A nanobody against an acyl carrier protein

The surface this nanobody is modelled to cover is a patch of helices and adjoining loops on an acyl carrier protein from Pseudonocardiaceae, with oily, polar and acidic side chains close together. All structures and binding changes here come from computation, not from experiment.

Target sequence: MTLALTERMDRIREIVAEHLELEVADLDDDSNFIDVYSADSLALMDVLAALEREWGIEIDQSQFARIVDVRSAYEVVAESASW

Starting nanobody: QVQLQESGGGLVQAGGSLRLSCAASERISDKSLVGWFRQAPGREREFLAQILWGIGFTYYAESVKDRTTISRDNAKNTVYLEMNNLNADDTGIYFCAARPNGLLLTEGNVDYWGQGTQVTVSS

Predicted structure:
Amino acid sequence: MTLALTERMDRIREIVAEHLELEVADLDDDSNFIDVYSADSLALMDVLAALEREWGIEIDQSQFARIVDVRSAYEVVAESASW
Amino acid sequence: QVQLQESGGGLVQAGGSLRLSCAASERISDKSLVGWFRQAPGREREFLAQILWGIGFTYYAESVKDRTTISRDNAKNTVYLEMNNLNADDTGIYFCAARPNGLLLTEGNVDYWGQGTQVTVSS
């Protein structure tokens, strides 16, 4: 299954916005979830679970430190899903 | 200001187990990551294990996950590390670490370190 880059990125933004209780319009792909949006650990774990569920993937625990903003979340998901 | 105090270190025989405790001076919040690092002589501190306090989710370094368990006692504000089948490479100073938020502890993002407890594995 192949999704256009734009559609995949938009879906990641939607998932992040939902679990961080933000509007998609308020997200910047390069803004740190904790520093800019005051995300807490529980919300971030929910984001991870939702990303895994969306594309049926398992994100390796070694990648958790990389997931700090929308762009890095995309990169990790893309690698895990072999996009 | 949170203070972390490790205990349970000492001399252990090869093939044996370690059981460490780390008591926090204040209540640990549900969002906190609490975990363990170790430092062998001449090496950098390495991550071993962590627990997300409120929901108990654990994460382990791949190199030790098959013989390591992290757990917590919420009522005692205490985190524990058990590691089995020790060998000489497990000798080092074991540090308790805490970060009030985030997904993973790293040496550079830890907010509170314990003073460390020495574990020495005899051959």

Numbering runs sequentially along each chain, without an antibody scheme. Each design adds a mutation to the running best, initially the starting nanobody.

Can we order L52N without worrying about losing binding? The binder's L52, in CDR2, has no dependable contacts, because the starting nanobody cannot be placed reliably on the target. No, predicted binding drops. The placement stays uncertain, so contacts cannot explain the loss.

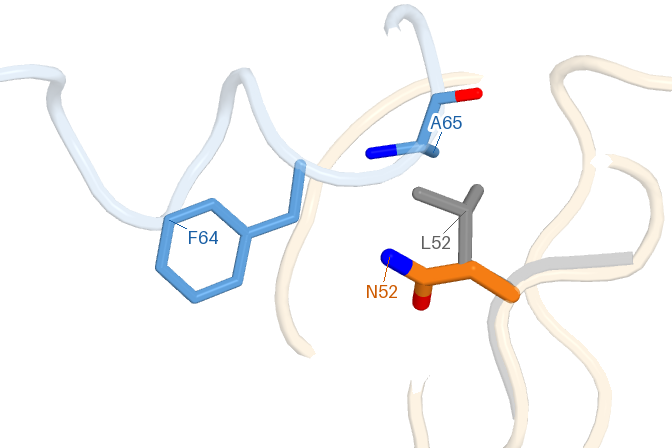
L52N near target F64 and A65, with the old binder overlaid on the new pose, the old side chain gray, the new one orange and target residues blue. The close-ups each come from a single predicted structure, whose polar contacts are dashed; the text goes by what most predictions agree on, which may be fewer bonds.

If our budget covers only improvements, does K31A qualify? The binder's K31, in CDR1, likewise has no known partner. It qualifies: predicted binding goes up, and this becomes the running best. The nanobody now has a credible pose, with A31 against target D40 and its backbone hydrogen-bonded to target S41. Why lysine does less well is unclear.

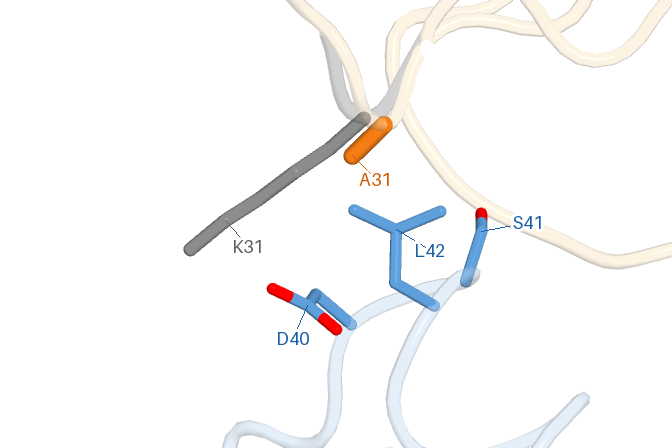
K31A with target D40, S41 and L42.

Is the nanobody a worse binder after L52M? In the running best, L52 rests against target L42. No, it is predicted to bind about the same, so leucine stays. Methionine meets target S41 and M45 instead, while binder L104 gains target S62 and binder F57 loses target Q61. These exchanges seem to balance.

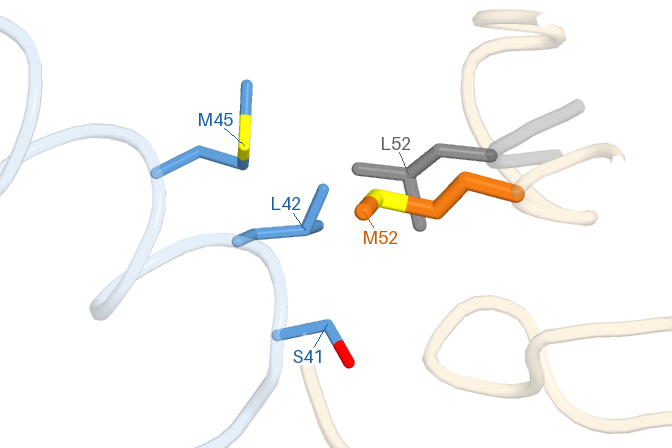
L52M with target S41, L42 and M45.

Could N101G cost the binder some grip? N101, in CDR3, lies against target D40 and hydrogen-bonds to the backbones of target A39 and S41 and to the S41 side chain. Yes, the modelled grip loosens, and the pose becomes uncertain. Glycine has no side-chain amide, so it probably removes a polar anchor.

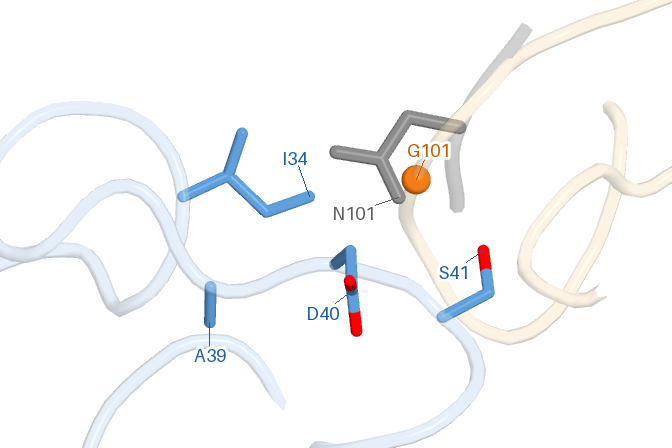
N101G with target I34, A39, D40 and S41.

Is D30A affinity-enhancing, affinity-reducing or affinity-neutral? The binder's D30, in CDR1, only grazes target L42. The prediction is neutral, and D30 stays. Alanine makes the same faint contact, suggesting that this side chain contributes little.

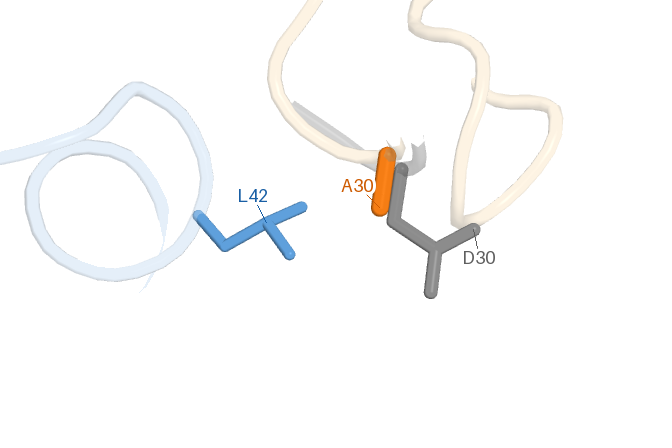
D30A with target L42.

Is F57W safe to order without losing binding? The binder's F57, in CDR2, sits against target M45, Q61 and F64. Yes, binding is expected to improve, making this the running best. Tryptophan keeps those partners. Binder I55 gains target M45, while binder L103 loses target L48 and F64, so the contacts offer no clear explanation.

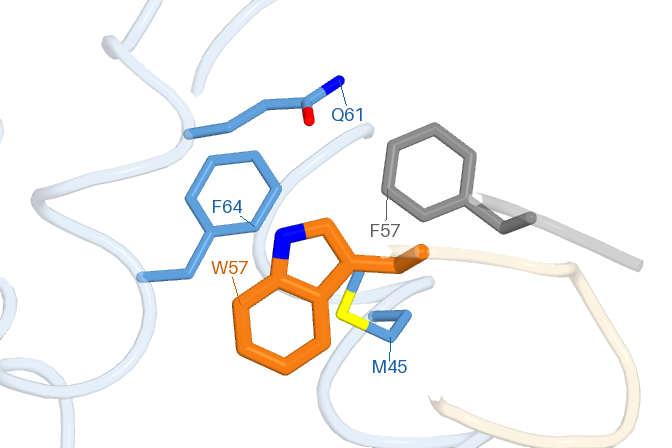
F57W with target M45, Q61 and F64.

Does I55V earn a place in a budget reserved for better binders? I55, in CDR2, now leans on target M45. It doesn't: predicted binding is flat, and isoleucine stays. The shorter valine only brushes target L42 and M45, so close packing here appears dispensable.

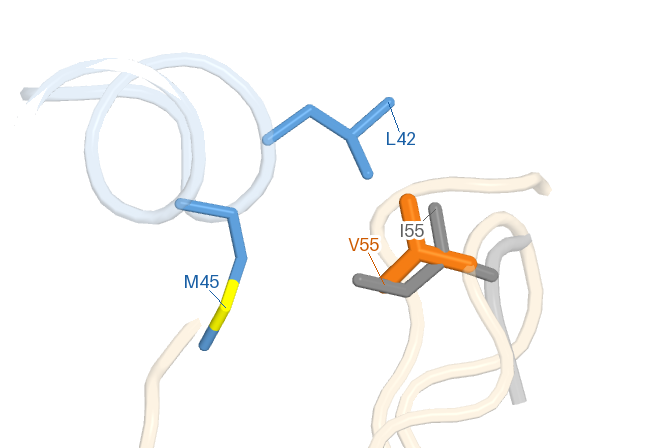
I55V with target L42 and M45.

Does L104G make a worse binder than the running best? L104, in CDR3, contacts target A65. No, it is predicted to bind better and is carried forward. Glycine hardly reaches A65, but binder N101 gains target I34 and binder L103 regains target F64. Removing bulk may let the loop seat its neighbouring residues better.

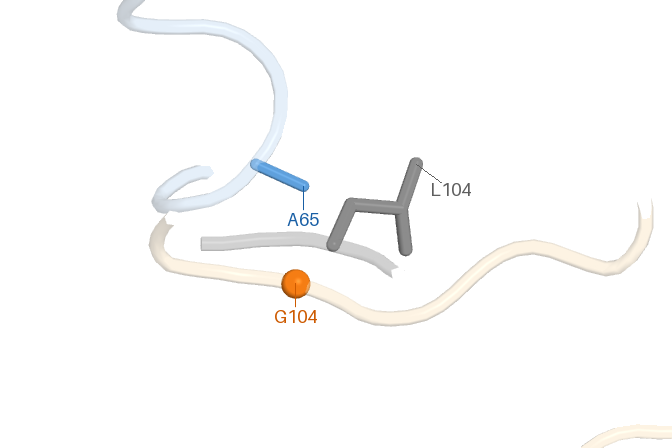
L104G with target A65.

Might W57R weaken the binder's hold? W57 lies against target M45, Q61 and F64. No, the modelled hold tightens, giving a new running best. Arginine keeps only M45, and the pose shifts. Binder F47 and Q50 now meet target Q61, with Q50 forming a hydrogen bond. Binder I55, Y59 and N101 lose target M45, S62 and I34, respectively. The benefit may come from the new seating around Q61 more than from arginine's own contact.

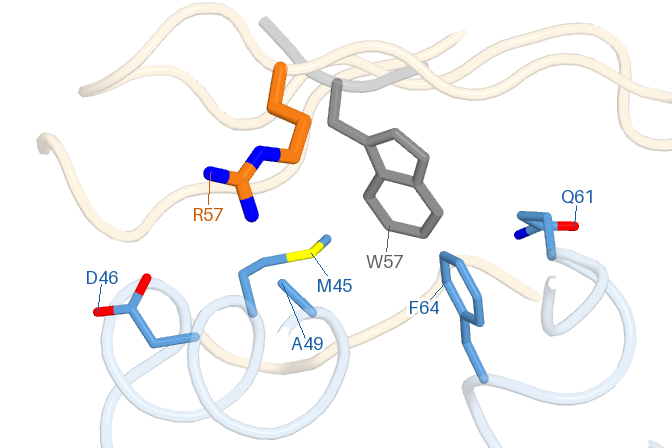
W57R with target M45, D46, A49, Q61 and F64.

Does A31R raise affinity, lower it or leave it alone? A31 hydrogen-bonds through its backbone to target S41. Predicted affinity is about unchanged, so alanine stays. Arginine keeps that bond and touches target D40, but the opposite charges bring no evident reward. Since arginine is tolerated, length and positive charge alone cannot explain the earlier result with lysine.

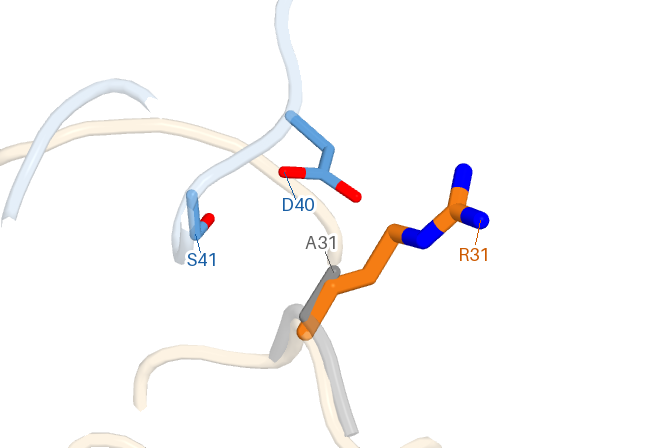
A31R with target D40 and S41.

Can we order P100D and expect to keep our binding? P100, in CDR3, makes no lasting contact with the target. No, predicted binding falls sharply. Aspartate makes none either, so contacts do not explain the result. Proline restricts backbone shape and may hold the following residues in position.

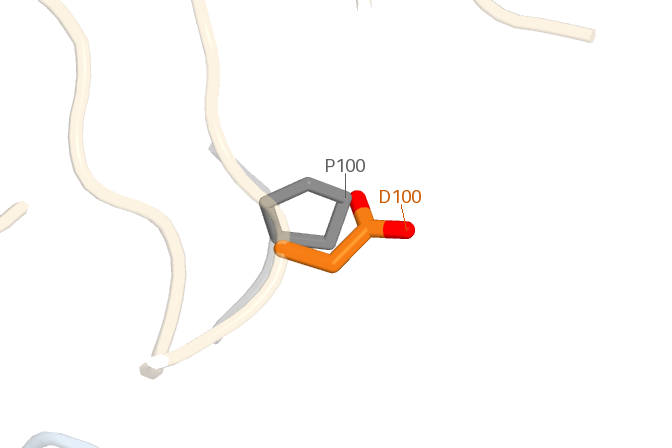
P100D, with no target residue close enough to be drawn.

With money only for gains, does G102R make the cut? The binder's G102, in CDR3, forms a backbone hydrogen bond to target S41. It doesn't: computed binding goes far down, and no reliable pose remains. This close approach may leave no room for arginine, or may need a backbone bend that glycine adopts easily.

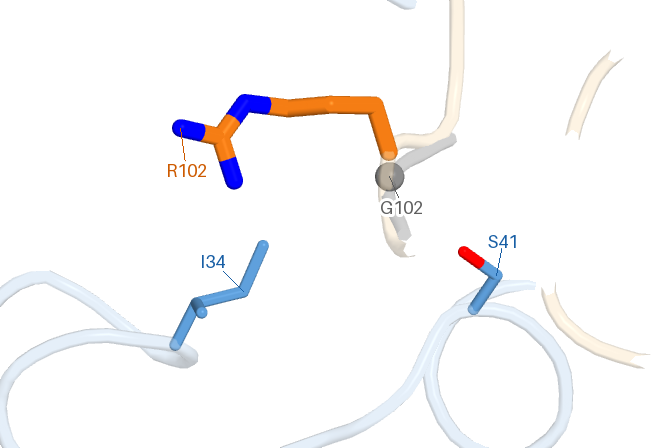
G102R with target I34 and S41.

Is the binder worse off after L103I? L103, in CDR3, nestles among target L44, M45, L48, F64 and I67. Yes, it is predicted to bind worse. Isoleucine keeps L44, M45 and F64 and adds S41, but loses L48 and I67. It is the same size as leucine but branches nearer the backbone, which probably limits its reach into this hydrophobic pocket.

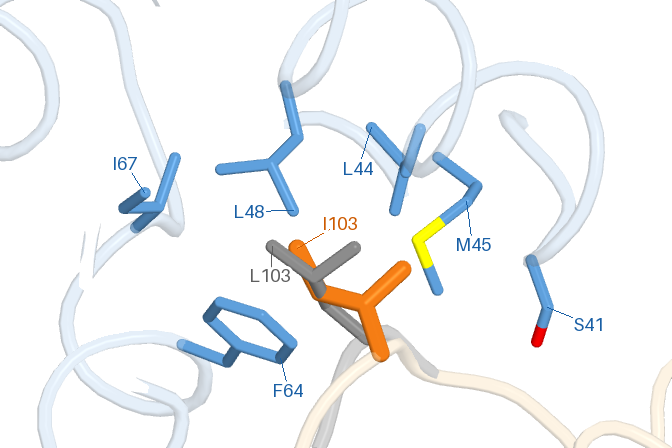
L103I with target S41, L44, M45, L48, F64 and I67.

Could A31E loosen the grip? A31 still has only its backbone bond to target S41. No, the modelled grip stays much as before, and alanine is retained. Glutamate preserves the bond and touches target D40, bringing like charges together at no clear cost. With alanine, arginine and glutamate all comparable, the backbone seems to do the work here.

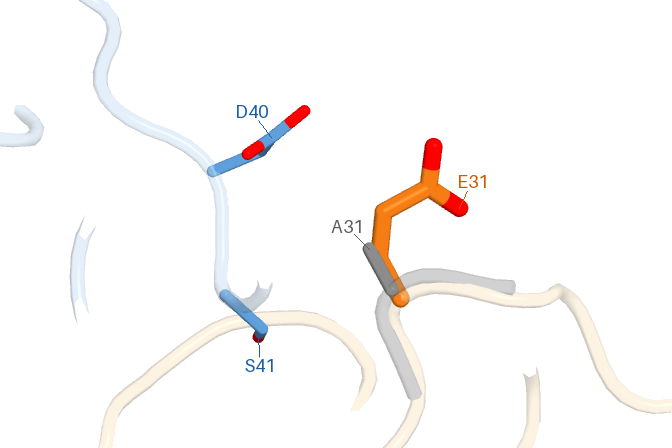
A31E with target D40 and S41.

How should N101L be categorised: enhancing, reducing or neutral? N101 retains its hydrogen bonds to target A39 and S41 and its contact with D40. The prediction is strongly affinity-reducing. Leucine touches target I34 and D40 but forms none of those bonds, and binder L103 loses target L48. Similar size is apparently no substitute for polar groups.

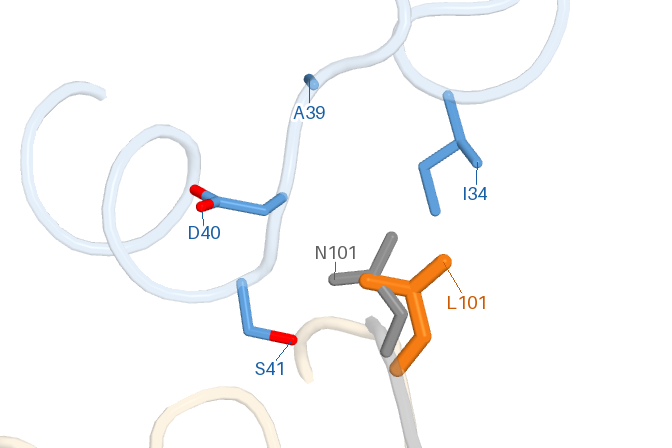
N101L with target I34, A39, D40 and S41.

Can N101M be ordered without concern for binding? It replaces the same asparagine, bonded to target A39 and S41, with a longer, flexible side chain. No, a large drop is predicted. Methionine contacts target I34, D40 and S41 without hydrogen bonds, and binder F47 and Q50 lose target Q61. All the replacements tried at 101 point to the amide as the important feature.

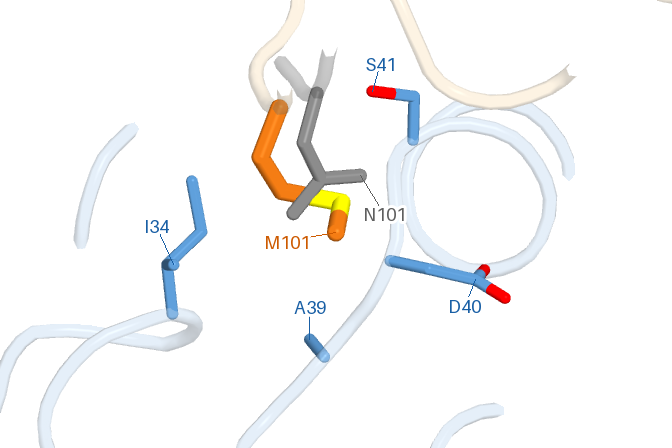
N101M with target I34, A39, D40 and S41.

Would Y59M qualify for an improvements-only budget? The binder's Y59, in CDR2, lies against target M45, Q61 and F64. It wouldn't: predicted binding goes down steeply. Methionine keeps Q61 and F64 but loses M45. Binder N101 gains target I34, while binder F47 and Q50 release Q61. A flexible chain probably cannot replace the broad, rigid ring.

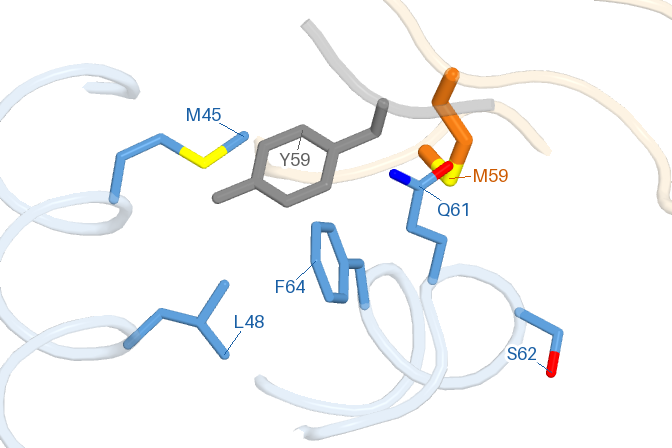
Y59M with target M45, L48, Q61, S62 and F64.

Does Y59R bind worse than the running best? It replaces that same ring, spanning target M45, Q61 and F64, with a positively charged chain. Yes, it is predicted to bind far worse. Arginine touches only Q61, and the changes at binder N101, F47 and Q50 recur. Charge seems a poor match for the oily M45 and F64.

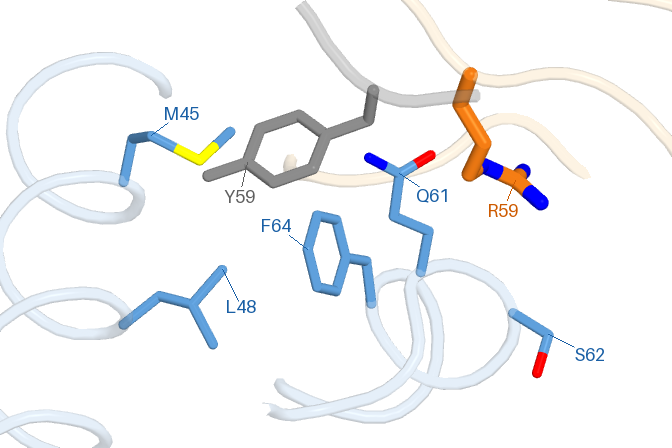
Y59R with target M45, L48, Q61, S62 and F64.

Could G104F cost any grip on the target? The binder's G104 lightly brushes target Q61 and F64. Yes, the modelled grip loosens greatly. Phenylalanine only skims Q61, and although binder A31 gains target D40, binder F47 and Q50 lose Q61. As with leucine, bulk here probably disturbs the fit of other residues.

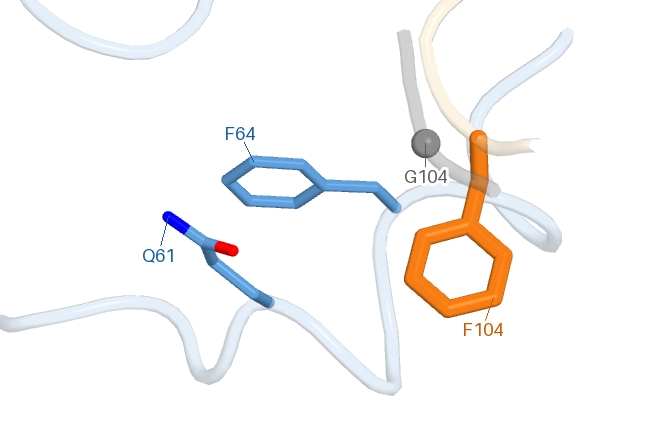
G104F with target Q61 and F64.

The best design overall carries K31A, F57R (by way of tryptophan) and L104G. It is predicted to bind far better than the start, with a well-defined modelled interface.

Final nanobody: QVQLQESGGGLVQAGGSLRLSCAASERISDASLVGWFRQAPGREREFLAQILWGIGRTYYAESVKDRTTISRDNAKNTVYLEMNNLNADDTGIYFCAARPNGLGLTEGNVDYWGQGTQVTVSS

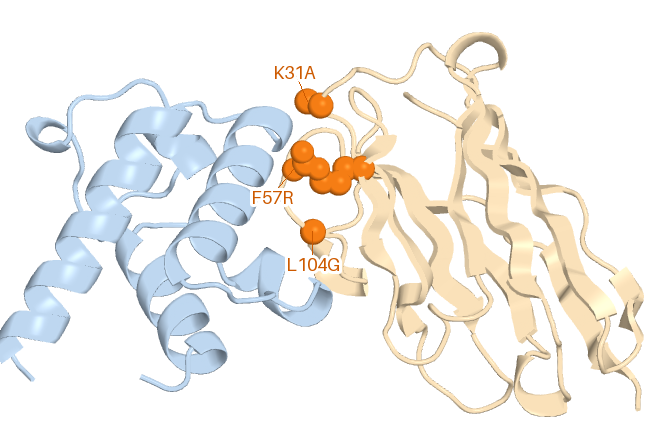
The final complex, with the target pale blue, the binder pale orange and side chains that differ from the start as orange spheres.

For this target, the predictions favor a precisely shaped CDR3. Binder position 101 needs asparagine's hydrogen bonds to target A39 and S41, with proline before it and glycine after. Leucine at 103 suits the pocket formed by target L44, M45, L48, F64 and I67, while glycine does best at 104.

In CDR2, they favor tyrosine at 59 across target M45, Q61 and F64, leucine or methionine at 52, and arginine at 57. That arginine accompanies a pose in which binder F47, Q50 and the backbone of L105 engage target Q61. Binder positions 30, 31 and 55 look more forgiving, although alanine beats lysine at 31.

The predictions argue against stripping the amide from 101, putting aspartate at 100, adding bulk at 102 or 104, using isoleucine at 103 or asparagine at 52, and trading the ring at 59 for a flexible chain.